The target, a bleomycin resistance protein from bacteria: MRQTVIPQLRVLSAERSLPFYVDGLGFSVDWQHQFEPGFPLFLQITREGQTLFLTEHTGDCEVGGAVYLIVPDVDECHRRFRANGVTPTEAPHDTPWGSREMSVTDPDGNRLRFATDAD
The starting binder, a 93-residue minibinder: SYEEMFDYELSRLLAAAHRRAREPGSEEVARALGDEMAAKVIRLARRYAERMGGESPDEIARRMVRALREAELPPVVVERLERAVEALERARQ

Co-folded model of the target and the binder:
Amino acid sequence: MRQTVIPQLRVLSAERSLPFYVDGLGFSVDWQHQFEPGFPLFLQITREGQTLFLTEHTGDCEVGGAVYLIVPDVDECHRRFRANGVTPTEAPHDTPWGSREMSVTDPDGNRLRFATDAD
Amino acid sequence: SYEEMFDYELSRLLAAAHRRAREPGSEEVARALGDEMAAKVIRLARRYAERMGGESPDEIARRMVRALREAELPPVVVERLERAVEALERARQ
Repeated sequence: MRQTVIPQLRVLSAERSLPFYVDGLGFSVDWQHQFEPGFPLFLQITREGQTLFLTEHTGDCEVGGAVYLIVPDVDECHRRFRANGVTPTEAPHDTPWGSREMSVTDPDGNRLRFATDAD
Repeated sequence: SYEEMFDYELSRLLAAAHRRAREPGSEEVARALGDEMAAKVIRLARRYAERMGGESPDEIARRMVRALREAELPPVVVERLERAVEALERARQ
């Protein structure tokens, strides 16, 4: 793994959120932890070399977080996400600063922005 | 609550262990990681026992190791955790 910063996002329910991340966006669960049944979940998920933590724990971070993910082809991401039932908050568009970007929002209001640098 | 914060600290320990377990290294490095993790698990268990009451540190550490077994750690790390908890259990008896 070459990622040296791992964003952490708060989710209210991993059971509800994981279909969005796994089935919708194509993340895989690397591992998860729950001390005992009924305790908050903490998970590591990865998609195409980009890793995030998801946590149900209170007291560390709050819902409504945001991450910016640089990807080779945001239009391909859009096609895959739409095929999996994910409707972007902002569909792919060109920005004045030379990138092409799309944003999606998870069930708890966390925003993931996917971007491809121009040429 | 303190119970939620304790549980979160265990999750952070696990995240660090996973990152270190992926680094290139020998079996000796992996055993050292396991021993280091075991010391931290025991320290957390003792702190939890002091704050919450009801269970001894070895009982809490056993519960922690059970949870960690489900977390995809390398077998040698799990082995070191098991040995450390077994030693703690024997010392209490």

Proteins of this family protect bacteria by holding on to the antibiotic bleomycin. The binder covers a notably aromatic patch of the target: W31, H33, F42 and F53 on strands, with F35, F39 and H57 on loops beside them. Acidic E36 and D60 add negative charge. The starting binder lays helix 1 across most of this patch, brings R63, M64 and A67 of helix 3 to F35, and reaches W31 with E72 from the loop that follows. Everything below, structures and outcomes alike, comes from computation; the effects are plausible predictions that nobody has checked at the bench. Each substitution is made on the running best, which at first is the starting binder.

Would ordering H18→A give me a better binder than I have now? H18 sits on helix 1 of the binder, where its ring rests against the target's W31. Alanine keeps only a methyl group.

Result: No, a worse binder is predicted, and the starting design remains the running best. The model finds no reliable placement for A18, so its contacts can't settle the matter. A likely reason is the loss of aromatic surface facing W31.

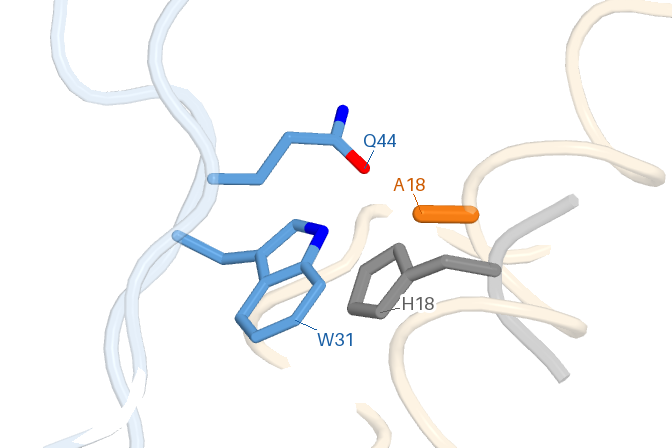
Binder substitution H18→A near target residues W31 and Q44, with the old side chain in gray, the new one in orange and the target in blue. Dashes in these pictures mark polar contacts in a single prediction; a bond that most other predictions lack is treated as absent in the text.

Real talk, is L14→W bad news for binding? L14 is one helical turn before H18, and it touches both W31 and H33 of the target. Tryptophan is also nonpolar, but far bulkier.

Result: Yes, predicted binding suffers, and the substitution is dropped. W14 has no trustworthy position in the model. The extra bulk may simply be too much for a space that leucine already fills, though the contacts can't confirm that.

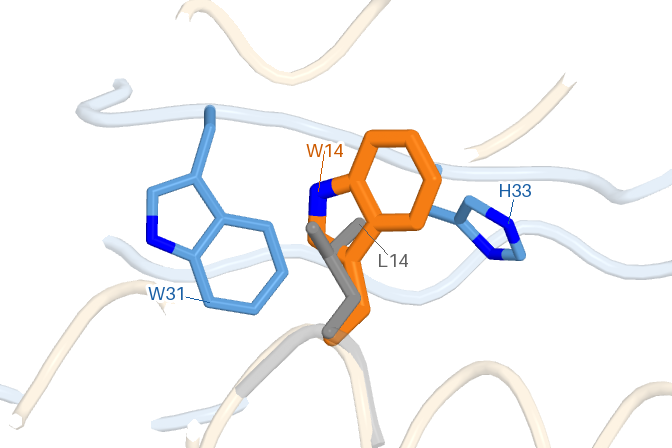
Binder substitution L14→W beside target residues W31 and H33.

Sorry for my English, but I want to ask: after the A71→S mutation, is the binding to the target going down? A71 lies in the loop after helix 3, at the margin of the interface, with only faint contact to the target's W31 and Q32. Serine is nearly as small but carries a hydroxyl.

Result: No, it goes up instead, and by a large margin in the prediction. A71→S is carried forward in the new running best. The S71 side chain now hydrogen-bonds to the backbone of Q32. The likely gain is a polar partner where alanine could offer none.

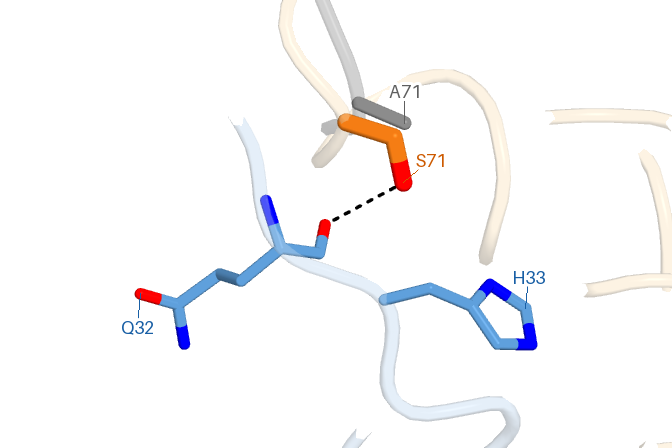
Binder substitution A71→S near target residues Q32 and H33.

Is the F6→Y variant a weaker or stronger partner for the target? F6, near the start of helix 1, lies against the target's F35. Tyrosine keeps the ring and adds a hydroxyl.

Result: Weaker, it appears from the prediction, so F6 stays. Y6 keeps no steady contact with the target. Nearby, E3 meets F39, D7 meets F35 and Y8 hydrogen-bonds to Q8, but these gains don't make up the difference. The added polar group probably suits the greasy surface of F35 poorly.

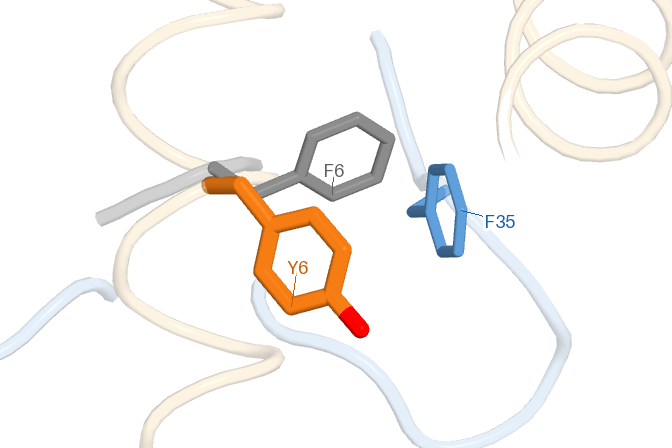
Binder substitution F6→Y facing target residue F35.

Would ordering A67→N give me a better binder than I have now? A67 is on helix 3, its small methyl group resting on F35 of the target. Asparagine is larger and polar.

Result: No, a much worse binder is predicted, and A67 is kept. N67 has only marginal contact with Q34 and F35. D7 picks up a hydrogen bond to the backbone of F35, yet S71 loses its bond to Q32 and E72 leaves W31. A polar amide is probably a poor match for F35's ring.

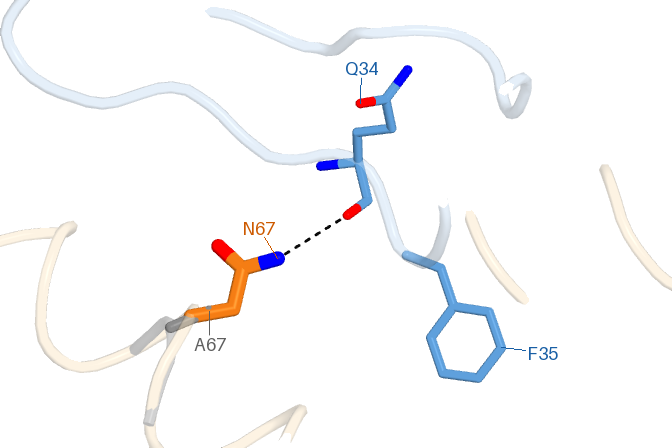
Binder substitution A67→N near target residues Q34 and F35, with the old binder laid onto the new pose.

Real talk, is A15→G bad news for binding? A15, midway along helix 1, touches W31 and F53 of the target. Glycine removes its methyl group, the whole side chain.

Result: Yes, predicted binding suffers badly, and A15 stays. The model can't place G15 with confidence. Losing the methyl gives up nonpolar contact with two aromatic residues, and glycine also tends to loosen helices; either could contribute.

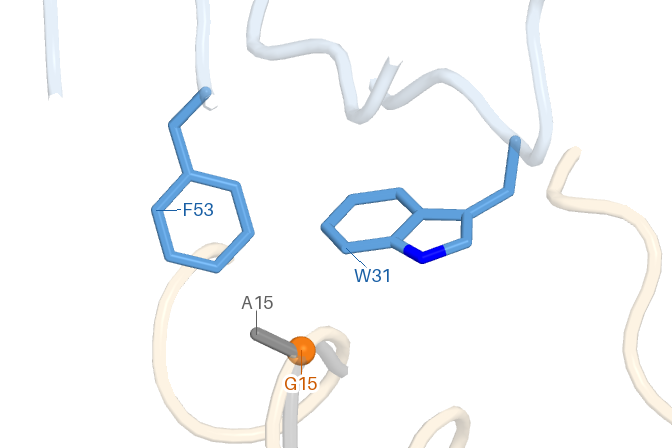
Binder substitution A15→G near target residues W31 and F53.

Sorry for my English, but I want to ask: after the A15→L mutation, is the binding to the target going down? This is the same spot against W31 and F53, now with a larger nonpolar side chain in place of alanine.

Result: Yes, it goes down in the prediction, and the running best is unchanged. L15 still touches W31 and F53, and R66 even gains a salt bridge with the target's E36. The contacts therefore don't explain the drop. Crowding by the larger side chain is one possibility.

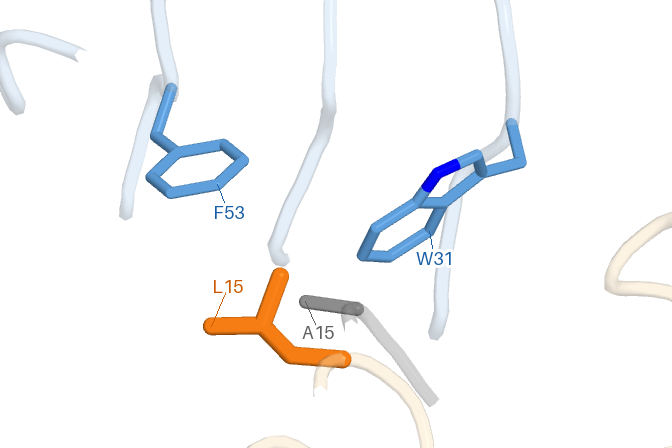
Binder substitution A15→L near target residues W31 and F53.

Is the L10→M variant a weaker or stronger partner for the target? L10, on helix 1, bridges the target's H33 and F35. Methionine is nonpolar too, but longer and more flexible.

Result: Weaker, it appears from the prediction, so L10 is kept. M10 holds on to both H33 and F35, while D7 gains contacts with F35, including a hydrogen bond to its backbone, and Y8 reaches F42. Nothing in this list accounts for the loss; methionine's flexibility may carry a cost.

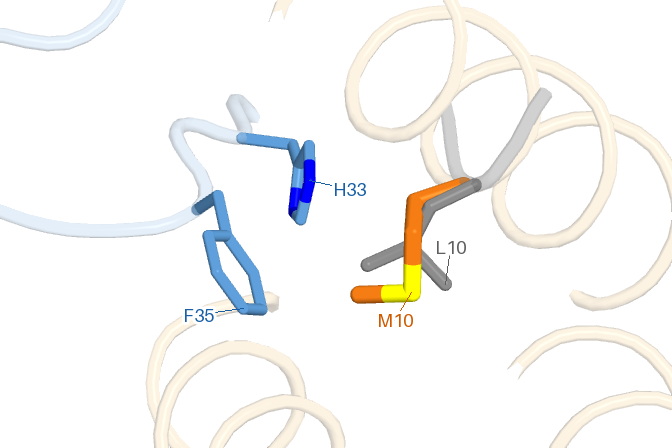
Binder substitution L10→M near target residues H33 and F35.

Would ordering E4→A give me a better binder than I have now? E4, close to the start of helix 1, makes a hydrogen bond to the target's T58. Alanine can't replace it.

Result: No, an equivalent binder is predicted, and E4 remains in the running best. A4 has just a faint contact with H57. The hydrogen bond to T58 seems to contribute little here, perhaps because forming it means pulling a charged group away from water.

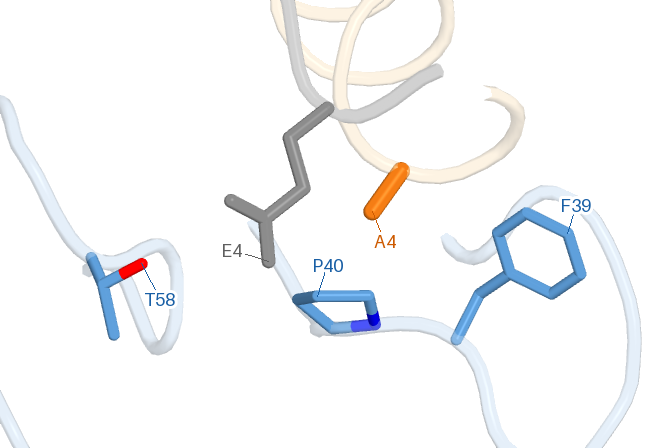
Binder substitution E4→A near target residues F39, P40 and T58.

Real talk, is A67→K bad news for binding? Back on helix 3, A67 rests on F35 as before. Lysine brings a long chain with a positive charge at its end.

Result: Yes, predicted binding suffers heavily, and A67 stays. K67 has no dependable position in the model. As with asparagine, a larger polar side chain seems out of place beside F35, and here it is charged as well.

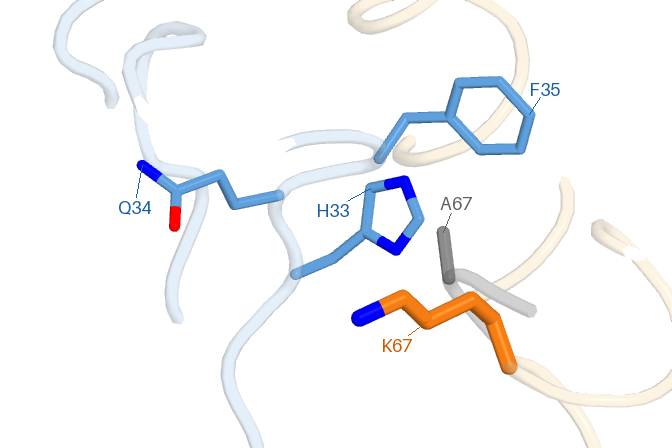
Binder substitution A67→K near target residues H33, Q34 and F35.

Sorry for my English, but I want to ask: after the D7→L mutation, is the binding to the target going down? D7, on helix 1, hydrogen-bonds to the target's H33 and H57 and also touches F39. Leucine offers nonpolar surface and no charge.

Result: Yes, it goes down in the prediction, and D7 is retained. L7 sits against F35 and F39, and S71 gains a hydrogen bond to H33. The likely cost is the loss of D7's own hydrogen bonds to the two histidines, which leucine can't form.

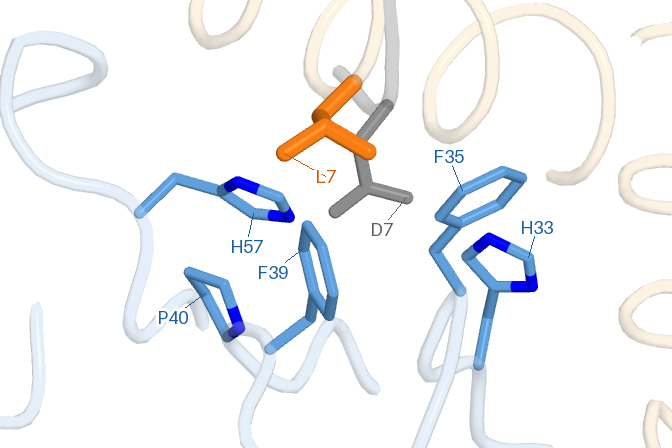
Binder substitution D7→L near target residues H33, F35, F39, P40 and H57.

Is the L14→R variant a weaker or stronger partner for the target? L14 still covers W31 and H33. Arginine is longer and positively charged.

Result: Weaker, it appears, and by a wide margin in the prediction, so L14 is kept. R14 can't be positioned reliably. Charge probably fits badly where leucine offers nonpolar contact; arginine's size may count against it too, as tryptophan's may have done.

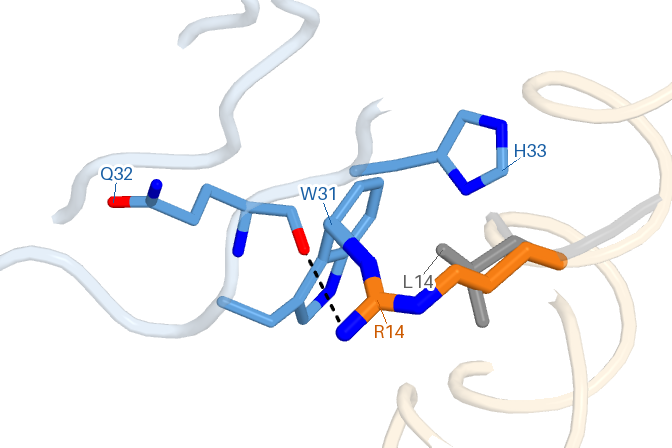
Binder substitution L14→R near target residues W31, Q32 and H33.

Would ordering Y8→L give me a better binder than I have now? Y8, on helix 1, touches H57 and D60 of the target and hydrogen-bonds to D60. Leucine gives up both the ring and the hydroxyl.

Result: Yes, a better binder is predicted, and Y8→L joins A71→S in the running best. L8 still touches H57 and D60. Around it, R12 forms a salt bridge with D60 and S11 hydrogen-bonds to H57, while D7 loses its bond to H57. Perhaps D60 is better served by R12's opposite charge than by tyrosine's hydroxyl.

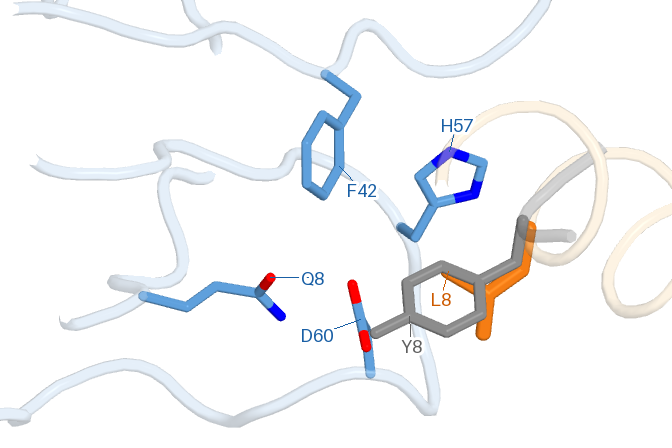
Binder substitution Y8→L near target residues Q8, F42, H57 and D60.

Real talk, is L10→F bad news for binding? L10 is in contact with the target's H33 and F35. Phenylalanine keeps the position nonpolar but puts a rigid ring there.

Result: Yes, predicted binding suffers greatly, and L10 stays. F10 keeps F35 but loses H33, and the whole binder shifts. Y2 now reaches G38 and F39, and F6 reaches H57, while D7 loses its bond to H33 and its contacts with F39 and H57. The ring probably doesn't fit the space leucine occupies.

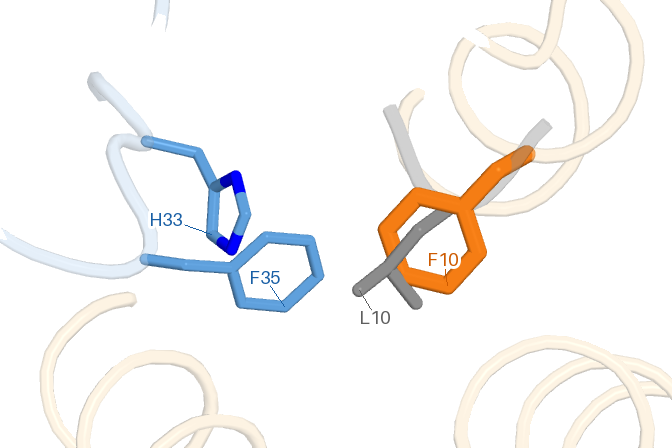
Binder substitution L10→F near target residues H33 and F35.

Sorry for my English, but I want to ask: after the S11→A mutation, is the binding to the target going down? S11, on helix 1, touches the target's F42 and hydrogen-bonds to H57. Alanine loses the hydroxyl.

Result: No, it goes up instead in the prediction, and S11→A is carried forward. A11 touches H33 as well as F42, and D7 regains a hydrogen bond to H57. A small nonpolar group probably suits these rings better than a hydroxyl does.

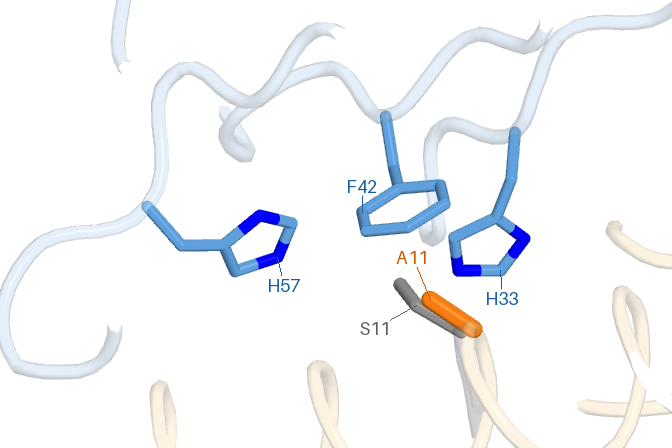
Binder substitution S11→A near target residues H33, F42 and H57.

Is the L10→N variant a weaker or stronger partner for the target? L10 again lies against H33 and F35. Asparagine is similar in size to leucine, but polar.

Result: Weaker, it appears, and far weaker in the prediction, so L10 remains. N10 has little contact left with H33 or F35. Nearby, E4 loses its bond to T58, D7 its bond to H33, and A11 its contact with H33. A polar amide likely makes a poor partner for this aromatic pair.

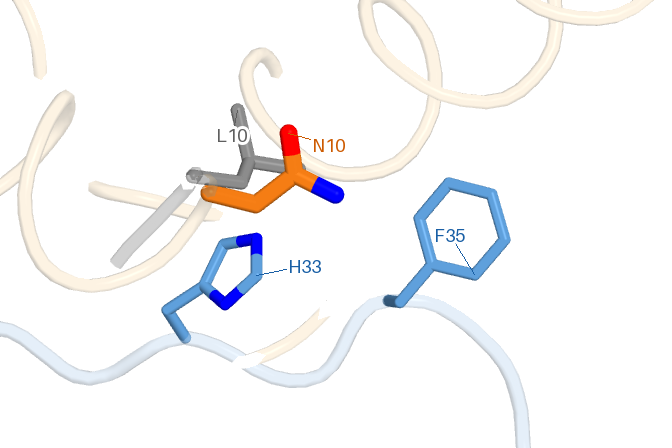
Binder substitution L10→N near target residues H33 and F35.

The overall best design is the starting binder with A71→S + Y8→L + S11→A, and it is predicted to be far better than the start: SYEEMFDLELARLLAAAHRRAREPGSEEVARALGDEMAAKVIRLARRYAERMGGESPDEIARRMVRALRESELPPVVVERLERAVEALERARQ

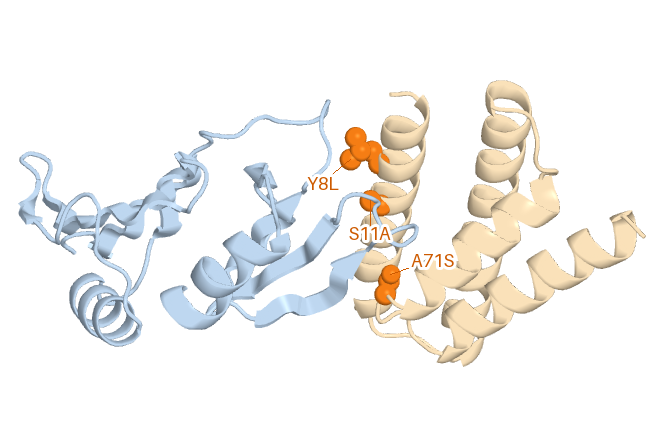
The whole final complex, with the target in pale blue, the binder in pale orange, and the side chains that differ from the start as orange spheres.

What does this target want from a binder? The predictions favor a mostly nonpolar helix 1 against the aromatic patch. Leucine is the best option tried at L10, facing H33 and F35, and at L14, facing W31 and H33. F6 should stay a plain phenylalanine against F35, and H18 should keep its ring on W31. Small nonpolar residues suit A11, A15 and A67; at A15, both removing the methyl and enlarging the side chain are predicted to hurt.

Polar groups pay off at particular places: D7 beside H33 and H57, S71 at the backbone of Q32, and R12 opposite D60, a salt bridge that appears along with L8. R63 pairs with E36 too, though no trial tests it. E4's bond to T58 looked dispensable when tested, before the last two gains.

Avoid polar or charged side chains facing F35 or W31, and don't assume a bigger nonpolar one will help. Nor does keeping the contacts guarantee a good prediction, as L10→M and A15→L show. One loose end is the binder's R22, which lies near the target's R2 with the same charge and remains untested.